A minibinder against an ECF sigma factor from Microbispora rosea

The target was an RNA polymerase sigma-70 factor of the ECF subfamily, possibly a single domain of it: MIWRRADWAAATRPSRDELDLLERYVTASRNADLTALAALLREDVLQAMPPAALVYDGRAAVLDMWRPVLEGEERWGEWHCVPLAVNRQPAVANYVRRPGETSYTAVNIDVLCAEDGLITEITTFGPELLPLFGLPLSVDPAIPGRAVTGS

The starting design was a 79-residue minibinder: MSEKDIEERVDSLVEIVKEKGSYGAIKELSEDLIEHKKEMKKEELKELFKQLKKKLKEKGMLGPDFEFFLVFMYGGLVR

Here is the predicted structure of the unmutated complex.
Amino acid sequence: MIWRRADWAAATRPSRDELDLLERYVTASRNADLTALAALLREDVLQAMPPAALVYDGRAAVLDMWRPVLEGEERWGEWHCVPLAVNRQPAVANYVRRPGETSYTAVNIDVLCAEDGLITEITTFGPELLPLFGLPLSVDPAIPGRAVTGS
Amino acid sequence: MSEKDIEERVDSLVEIVKEKGSYGAIKELSEDLIEHKKEMKKEELKELFKQLKKKLKEKGMLGPDFEFFLVFMYGGLVR
């Protein structure tokens, strides 16, 4: 029996509240739903993209930066978002498929910090880290992005 | 700042990306772009980003990962 191991794994993974938040973030991101995303961000959320020397301070600033990527005439396309854990934090790998493209291409990884059911920090990393988590740099929509056939 | 000055700056930034790759260049590019803001009007900075994106795309050096970095920097610098 690996009861003790299962307990250890649960203790070192995101909490149930963080997993619920992550699922909502993934769904909102997948749908490019800025209203749903706004509801998940604390008013004073920070977003950083190390090692860039710039930090976005506040929900409004973050959403304004995301808006042309996700909606309107300048929107990039279709989004595919894959949840994962990075150093015990909830994280999302983001992929985009632009009009006329046949596959989703990796964009970045968002690592989330949350308090009281709201996201307080987003740290965004480049997609070159994805293979370390067993995730591809490109996803074919004819074969869904995640390994849907369990192994 | 003249159109020629912007073009020269763009060429300089592209060389950094060529040398270090997209992700490897992020720190140096961000520092250089922040320094450029001190010397540029909002419209000149907008033109710089437009030309930088265009040239990187023409050279096959603008994946969505690096384009998002440019969106991140532009939004923070032009405000």
């Amino acid at each position: 029996m690996i009861w003790r191991r299962a307990d250890w794994a649960a203790a070192t993974r995101p909490s149930r509240d963080e997993l619920d938040l992550l699922e909502r973030y993934v769904t909102a991101s997948r749908n490019a739903d800025l209203t749903a995303l706004a509801a998940l961000l604390r008013e004073d959320v920070l977003q950083a993209m190390p090692p860039a020397a710039l930090v976005y301070d506040g929900r409004a600033a973050v959403l304004d930066m995301w808006r042309p990527v996700l909606e309107g005439e300048e929107r990039w396309g279709e989004w595919h978002c894959v949840p994962l854990a990075v150093n015990r934090q909830p994280a999302v790998a983001n992929y985009v498929r632009r009009p006329g493209e046949t596959s989703y291409t990796a964009v970045n990884i968002d690592v989330l910090c949350a308090e009281d059911g709201l996201i307080t920090e987003i740290t965004t990393f480049g997609p070159e880290l994805l293979p370390l988590f067993g995730l591809p740099l490109s996803v074919d929509p004819a074969i869904p992005g995640r390994a849907v056939t369990g192994s | 700042m003249s159109e020629k000055d912007i073009e020269e700056r763009v060429d300089s930034l592209v060389e950094i990306v060529k040398e270090k790759g997209s992700y490897g260049a992020i720190k140096e590019l961000s520092e250089d772009l922040i320094e450029h803001k001190k010397e540029m009007k909002k419209e000149e900075l907008k033109e710089l980003f437009k030309q930088l994106k265009k040239k990187l795309k023409e050279k096959g050096m603008l994946g969505p990962d690096f384009e998002f970095f440019l969106v991140f920097m532009y939004g923070g610098l032009v405000r």

The binder's fourth helix lay across a largely hydrophobic patch formed by target M49, L54, Y56, M65 and W76, with the charged R98 and D64 at its margins. Its second helix rested on the target loop from P51 to A53. All structures and binding changes described here were computed, not observed. Each design was compared with its parent, the best design up to that point.

The first mutation, F69M, replaced a binder phenylalanine that leaned on target M49. On this prediction, binding would be no different. Methionine kept the contact, suggesting that a flexible hydrophobic chain could serve as well as a ring. The parent was kept.

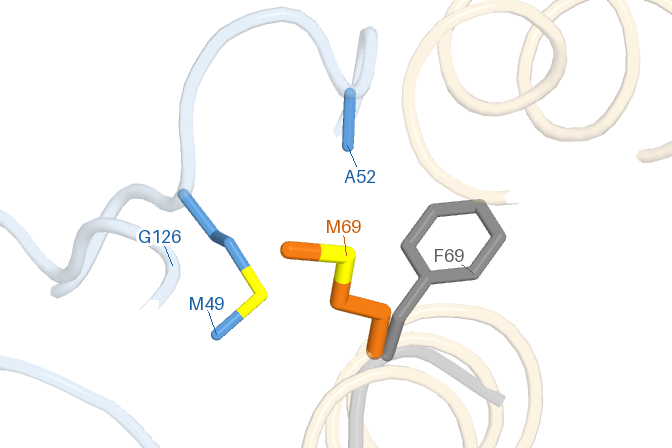
F69M near target M49 and A52, with the old side chain gray, the new one orange and the target blue. These views use one predicted model apiece and draw its polar contacts as dashes; some don't hold up in repeat predictions, and the text doesn't count them.

F68E and F72N altered binder rings that both touched target M49 and M65, with F68 also reaching W76 and V107, and F72 reaching Q47, A48, L54 and Y56. The pair was predicted to be a heavy loss and gave no reliable bound arrangement. Charged and polar groups probably suited this greasy surface poorly, though neither mutation was tested alone.

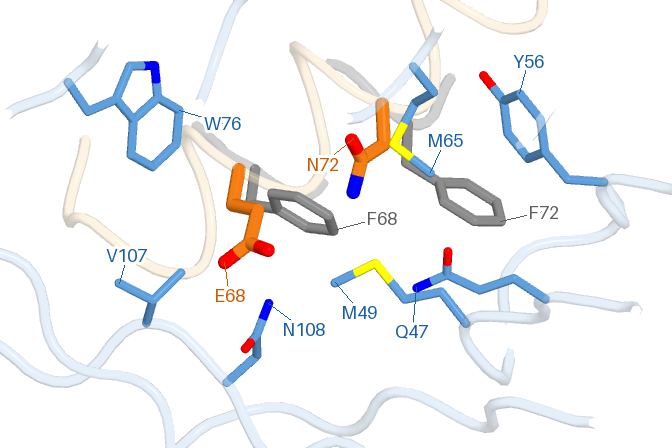
F68E and F72N overlaid on the parent's pose, near target M49, Y56, M65 and W76.

I34H and V71L changed the binder's contacts with target A53 and with target M65 and V69, respectively. The model flagged a large affinity loss and could not place the binder with confidence. Histidine's polarity or leucine's extra bulk may have been responsible.

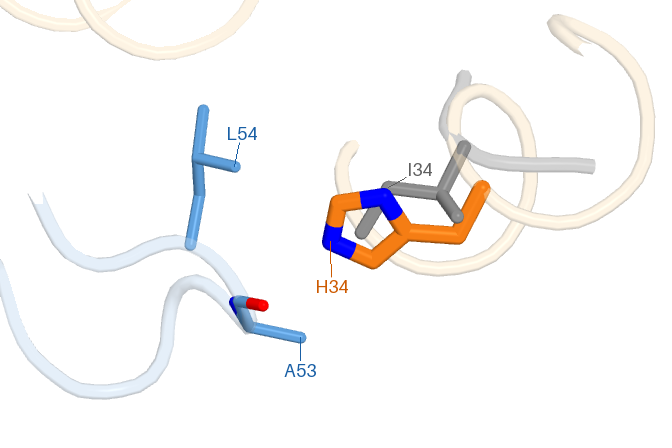
I34H overlaid on the parent's pose, beside target A53 and L54.

K27F replaced a binder lysine lying against target P51, while F72R replaced the ring in the central patch. Predicted binding was far weaker, with no dependable pose. Burying arginine's charge among hydrophobic residues would be costly, although K27F may also have contributed.

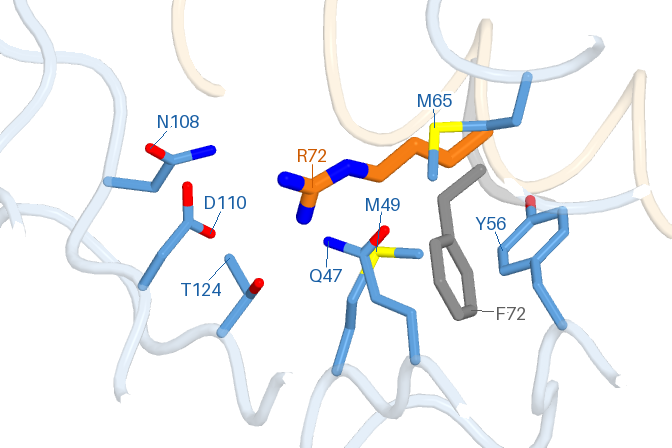
F72R among target Q47, M49, Y56 and M65.

Y23F removed the hydroxyl from a binder ring touching target G126 and E128, and G75E added an acid where glycine had grazed target Y56. This design lost badly in the prediction, and its placement was uncertain. Glutamate may have lacked room, but the two effects could not be separated.

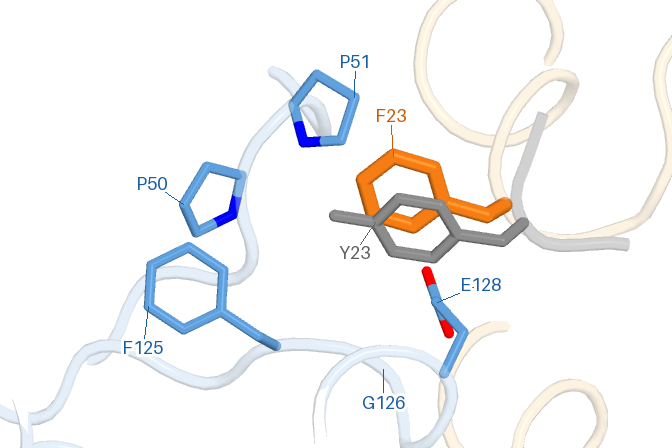
Y23F near target P51, G126 and E128.

E67Y replaced a binder glutamate that lay on target W76 and formed a salt bridge with R98. It came with G76V, at a glycine whose backbone hydrogen-bonded to target Y56. The calculation signalled a large affinity loss and found no convincing pose. Losing the charge pair or crowding the close backbone approach could each explain it.

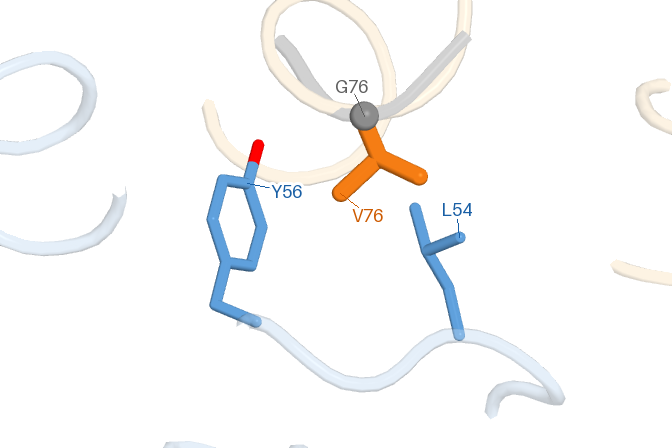
G76V overlaid on the parent's pose, beside target L54 and Y56.

I26V shortened a binder side chain resting on target P51 and A52. Binding was expected to stay about the same. Valine touched both residues, so the extra carbon seemed dispensable. The starting design remained the parent.

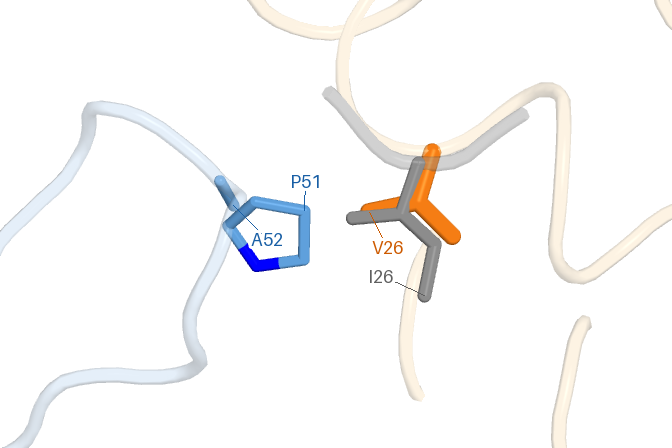
I26V against target P51 and A52.

P64N replaced a binder proline that sat against target V96 and T105. The prediction made it a winner for binding. Asparagine hydrogen-bonded to target R98, T105 and the backbone of A106, and took up contact with V107 as binder D65 and F68 lost it. Its amide could both donate and accept hydrogen bonds, which probably suited this strand better than proline's ring. This design became the parent.

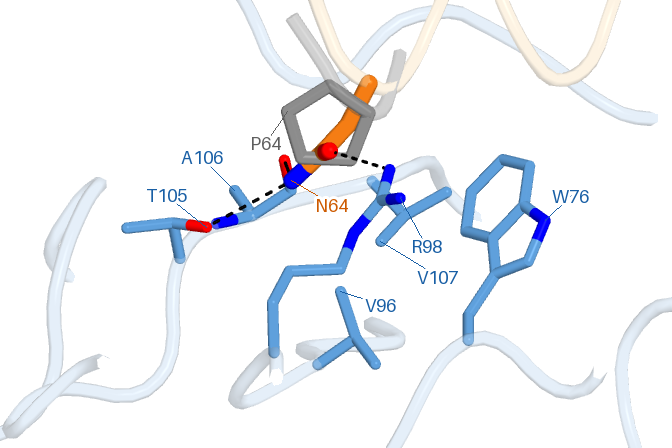
P64N near target R98, T105, A106 and V107.

D65Y replaced a binder aspartate that touched target P127 and lay near the like charge of E128. Alongside it, F72Y added a hydroxyl to the ring lying among target M49, L54, Y56 and M65. The model indicated an affinity gain. Y65 spread over target M49, F125, G126 and P127, while Y72 kept most of the old packing and made new hydrogen bonds to the backbone of Q47, M49 and L54. Binder F68 traded target V69 and W76 for T124. Relief of repulsion, broader packing and the new bonds could all have helped, so neither mutation earned sole credit. Both were carried forward in the new parent.

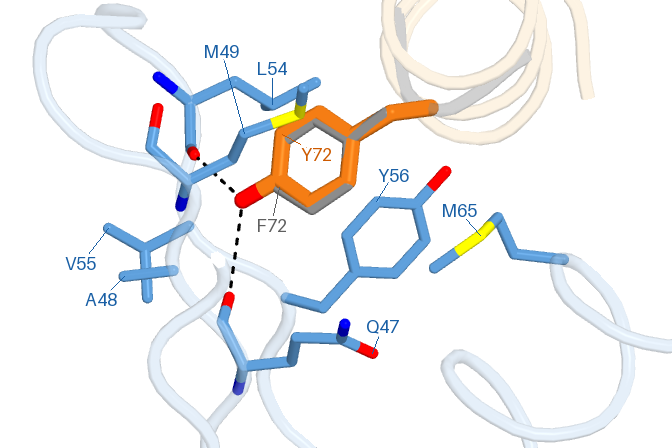
F72Y among target Q47, M49, L54, Y56 and M65.

R79Y changed the binder's last residue, which in this parent touched target D64 and hydrogen-bonded to its backbone. On this prediction, binding would be weaker. Tyrosine lay against target D64 and P68 without the hydrogen bond, but the contacts alone did not establish why it fared worse.

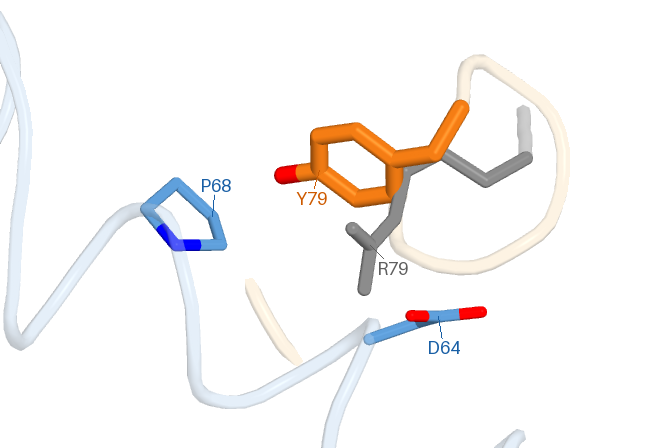
R79Y near target D64 and P68, with the parent overlaid on the new pose.

E67L put leucine in place of the binder glutamate that touched target W76 and paired with R98. It was a heavy predicted loss, with no trustworthy pose. Leucine could in principle pack against tryptophan but could not complement arginine's charge, so this lone mutation pointed to the salt bridge as important.

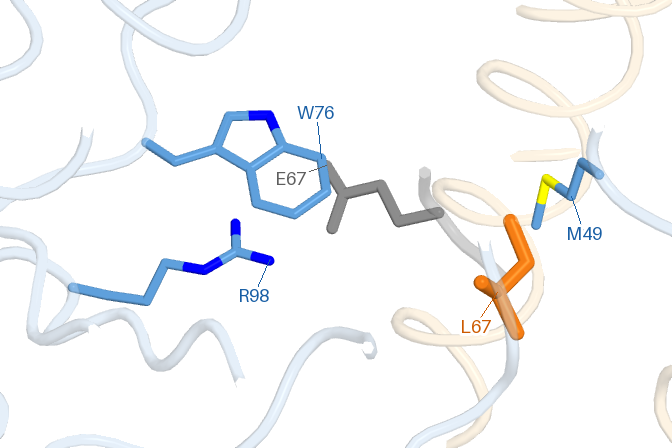
E67L overlaid on the parent's pose, near target W76 and R98.

Y65F and E67A trimmed the binder tyrosine covering target M49 and F125 to P127, and the glutamate paired with R98. The model warned of a large affinity loss. The binder shifted, neither new residue held a steady contact, and binder I26 and N64 lost their links to target A52 and A106, respectively. Removing the acid was the likelier cause, given E67L, though Y65F was never tested alone.

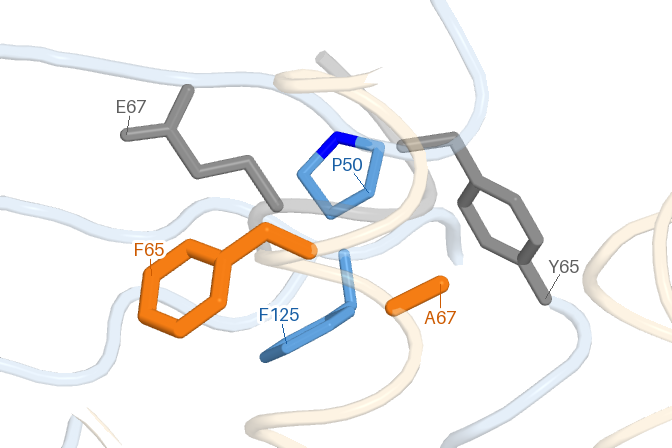
Y65F and E67A with target P50 and F125, the parent overlaid on the new pose.

S30I replaced a binder serine that touched target A52 and A53 and hydrogen-bonded to the backbone of A53. G75K accompanied it, at the glycine skimming target Y56. Computed binding was far weaker, and no pose was convincing. Both mutations enlarged small residues, as G75E had, so crowding was plausible, as was the loss of serine's hydrogen bond.

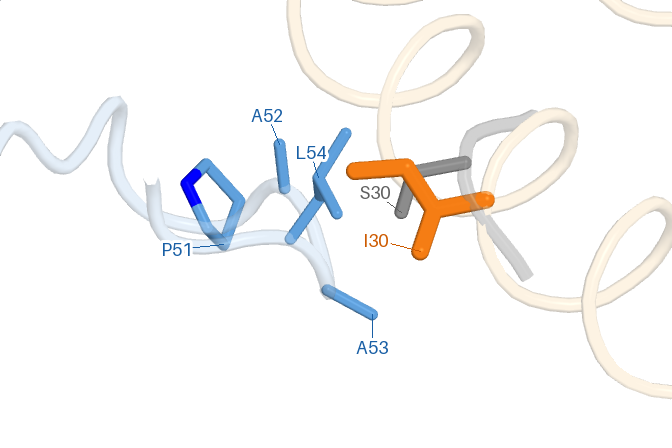
S30I overlaid on the parent's pose, beside target A52 and A53.

E31Y changed a binder glutamate that only brushed target A53. It was predicted to be neutral for binding. The ring settled against A53, and binder Y65 picked up target N108, but this added packing apparently mattered little. The parent was retained.

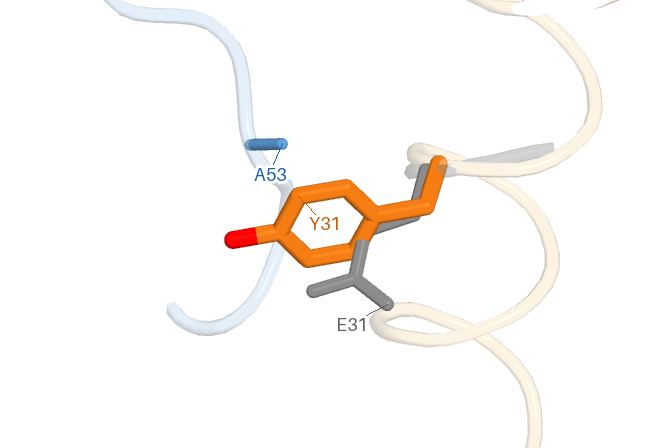
E31Y beside target A53.

Y23Q replaced the binder ring on target P127 and E128, while E31M changed the glutamate at the fringe of A53. The model suggested little change in affinity. Glutamine hydrogen-bonded to E128, perhaps making up for the lost ring, and methionine hardly reached A53. Neither mutation was kept.

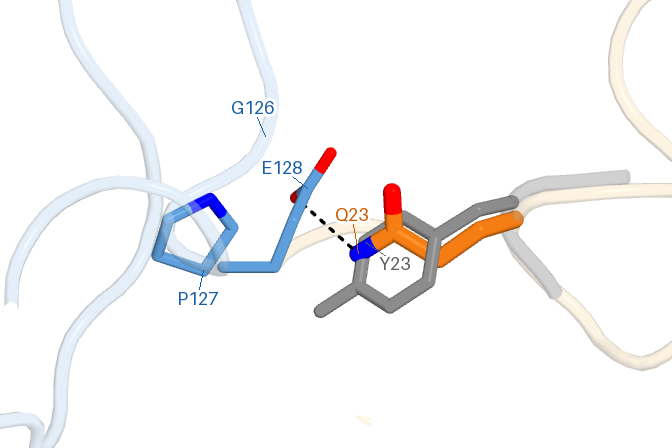
Y23Q near target P127 and E128.

I26W and F68W enlarged the binder residues touching target P51 and A52 and target M49, M65 and T124, respectively. Binding was predicted to weaken. W26 exchanged A52 for M49, while W68 gave up T124 and reached W66, V69 and W76. The wider contact did not explain the loss, though one or both bulky rings may have fitted with strain.

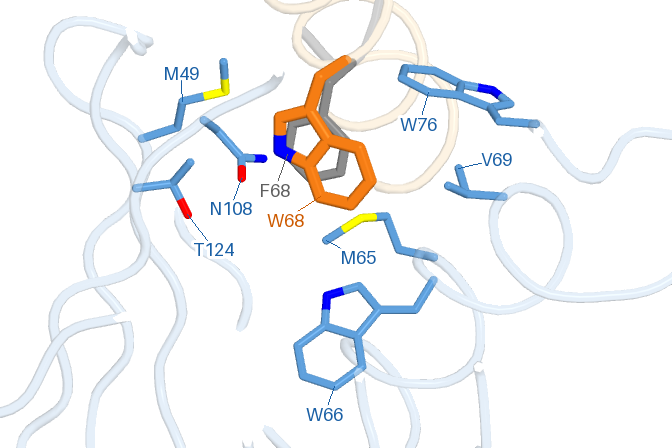
F68W among target M49, M65, W66, V69 and W76.

R79H replaced the binder arginine bonded to the backbone of target D64. The prediction was roughly neutral, and the parent stood. Histidine made no lasting target contact, which suggested that arginine's bond was dispensable and that its loss alone did not account for R79Y.

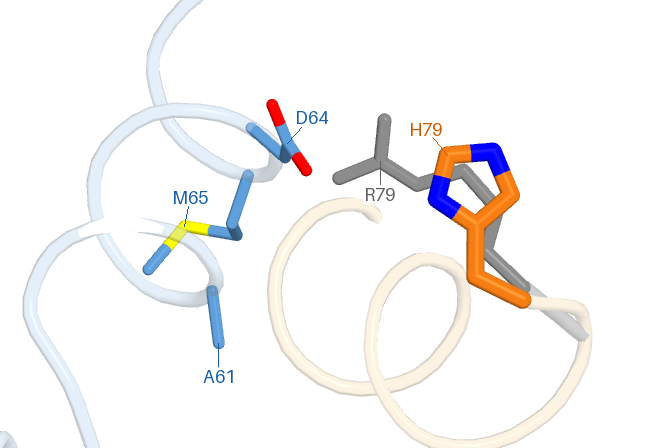
R79H near target A61, D64 and M65.

The best design carried P64N, D65Y and F72Y, had a confidently modelled interface, and was predicted to bind better than the start: MSEKDIEERVDSLVEIVKEKGSYGAIKELSEDLIEHKKEMKKEELKELFKQLKKKLKEKGMLGNYFEFFLVYMYGGLVR

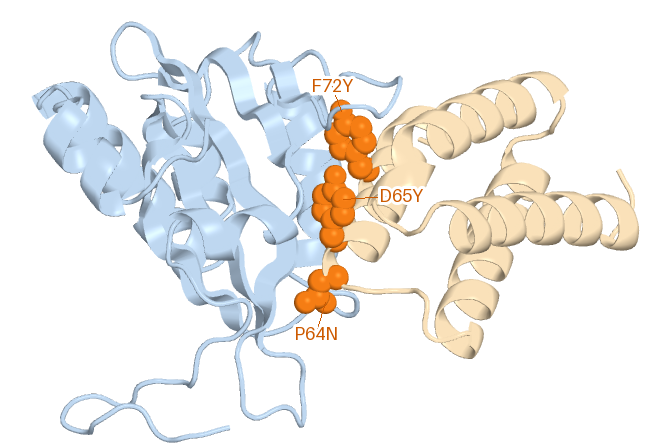
The final complex, with the target pale blue, the binder pale orange and the mutated side chains as orange spheres.

The predictions favored an interface carried by the binder's fourth helix. The clearest preferences were asparagine at binder position 64, to hydrogen-bond with the target strand around T105, and glutamate at 67, facing target R98. Tyrosines at binder 65 and 72 were favored as a pair, one covering the surface beside target P127 and the other combining hydrophobic packing with bonds to the target backbone. Phenylalanine remained the choice at binder 68, while 69 accepted methionine, 26 accepted valine, and 23 and 31 tolerated some variety.

The predictions argued against removing the acid at binder 67 or placing tyrosine at 79. On the less certain evidence of paired mutations, they also discouraged charged or small polar residues at 68 and 72, tryptophans at 26 and 68 together, and larger side chains at S30, G75 and G76.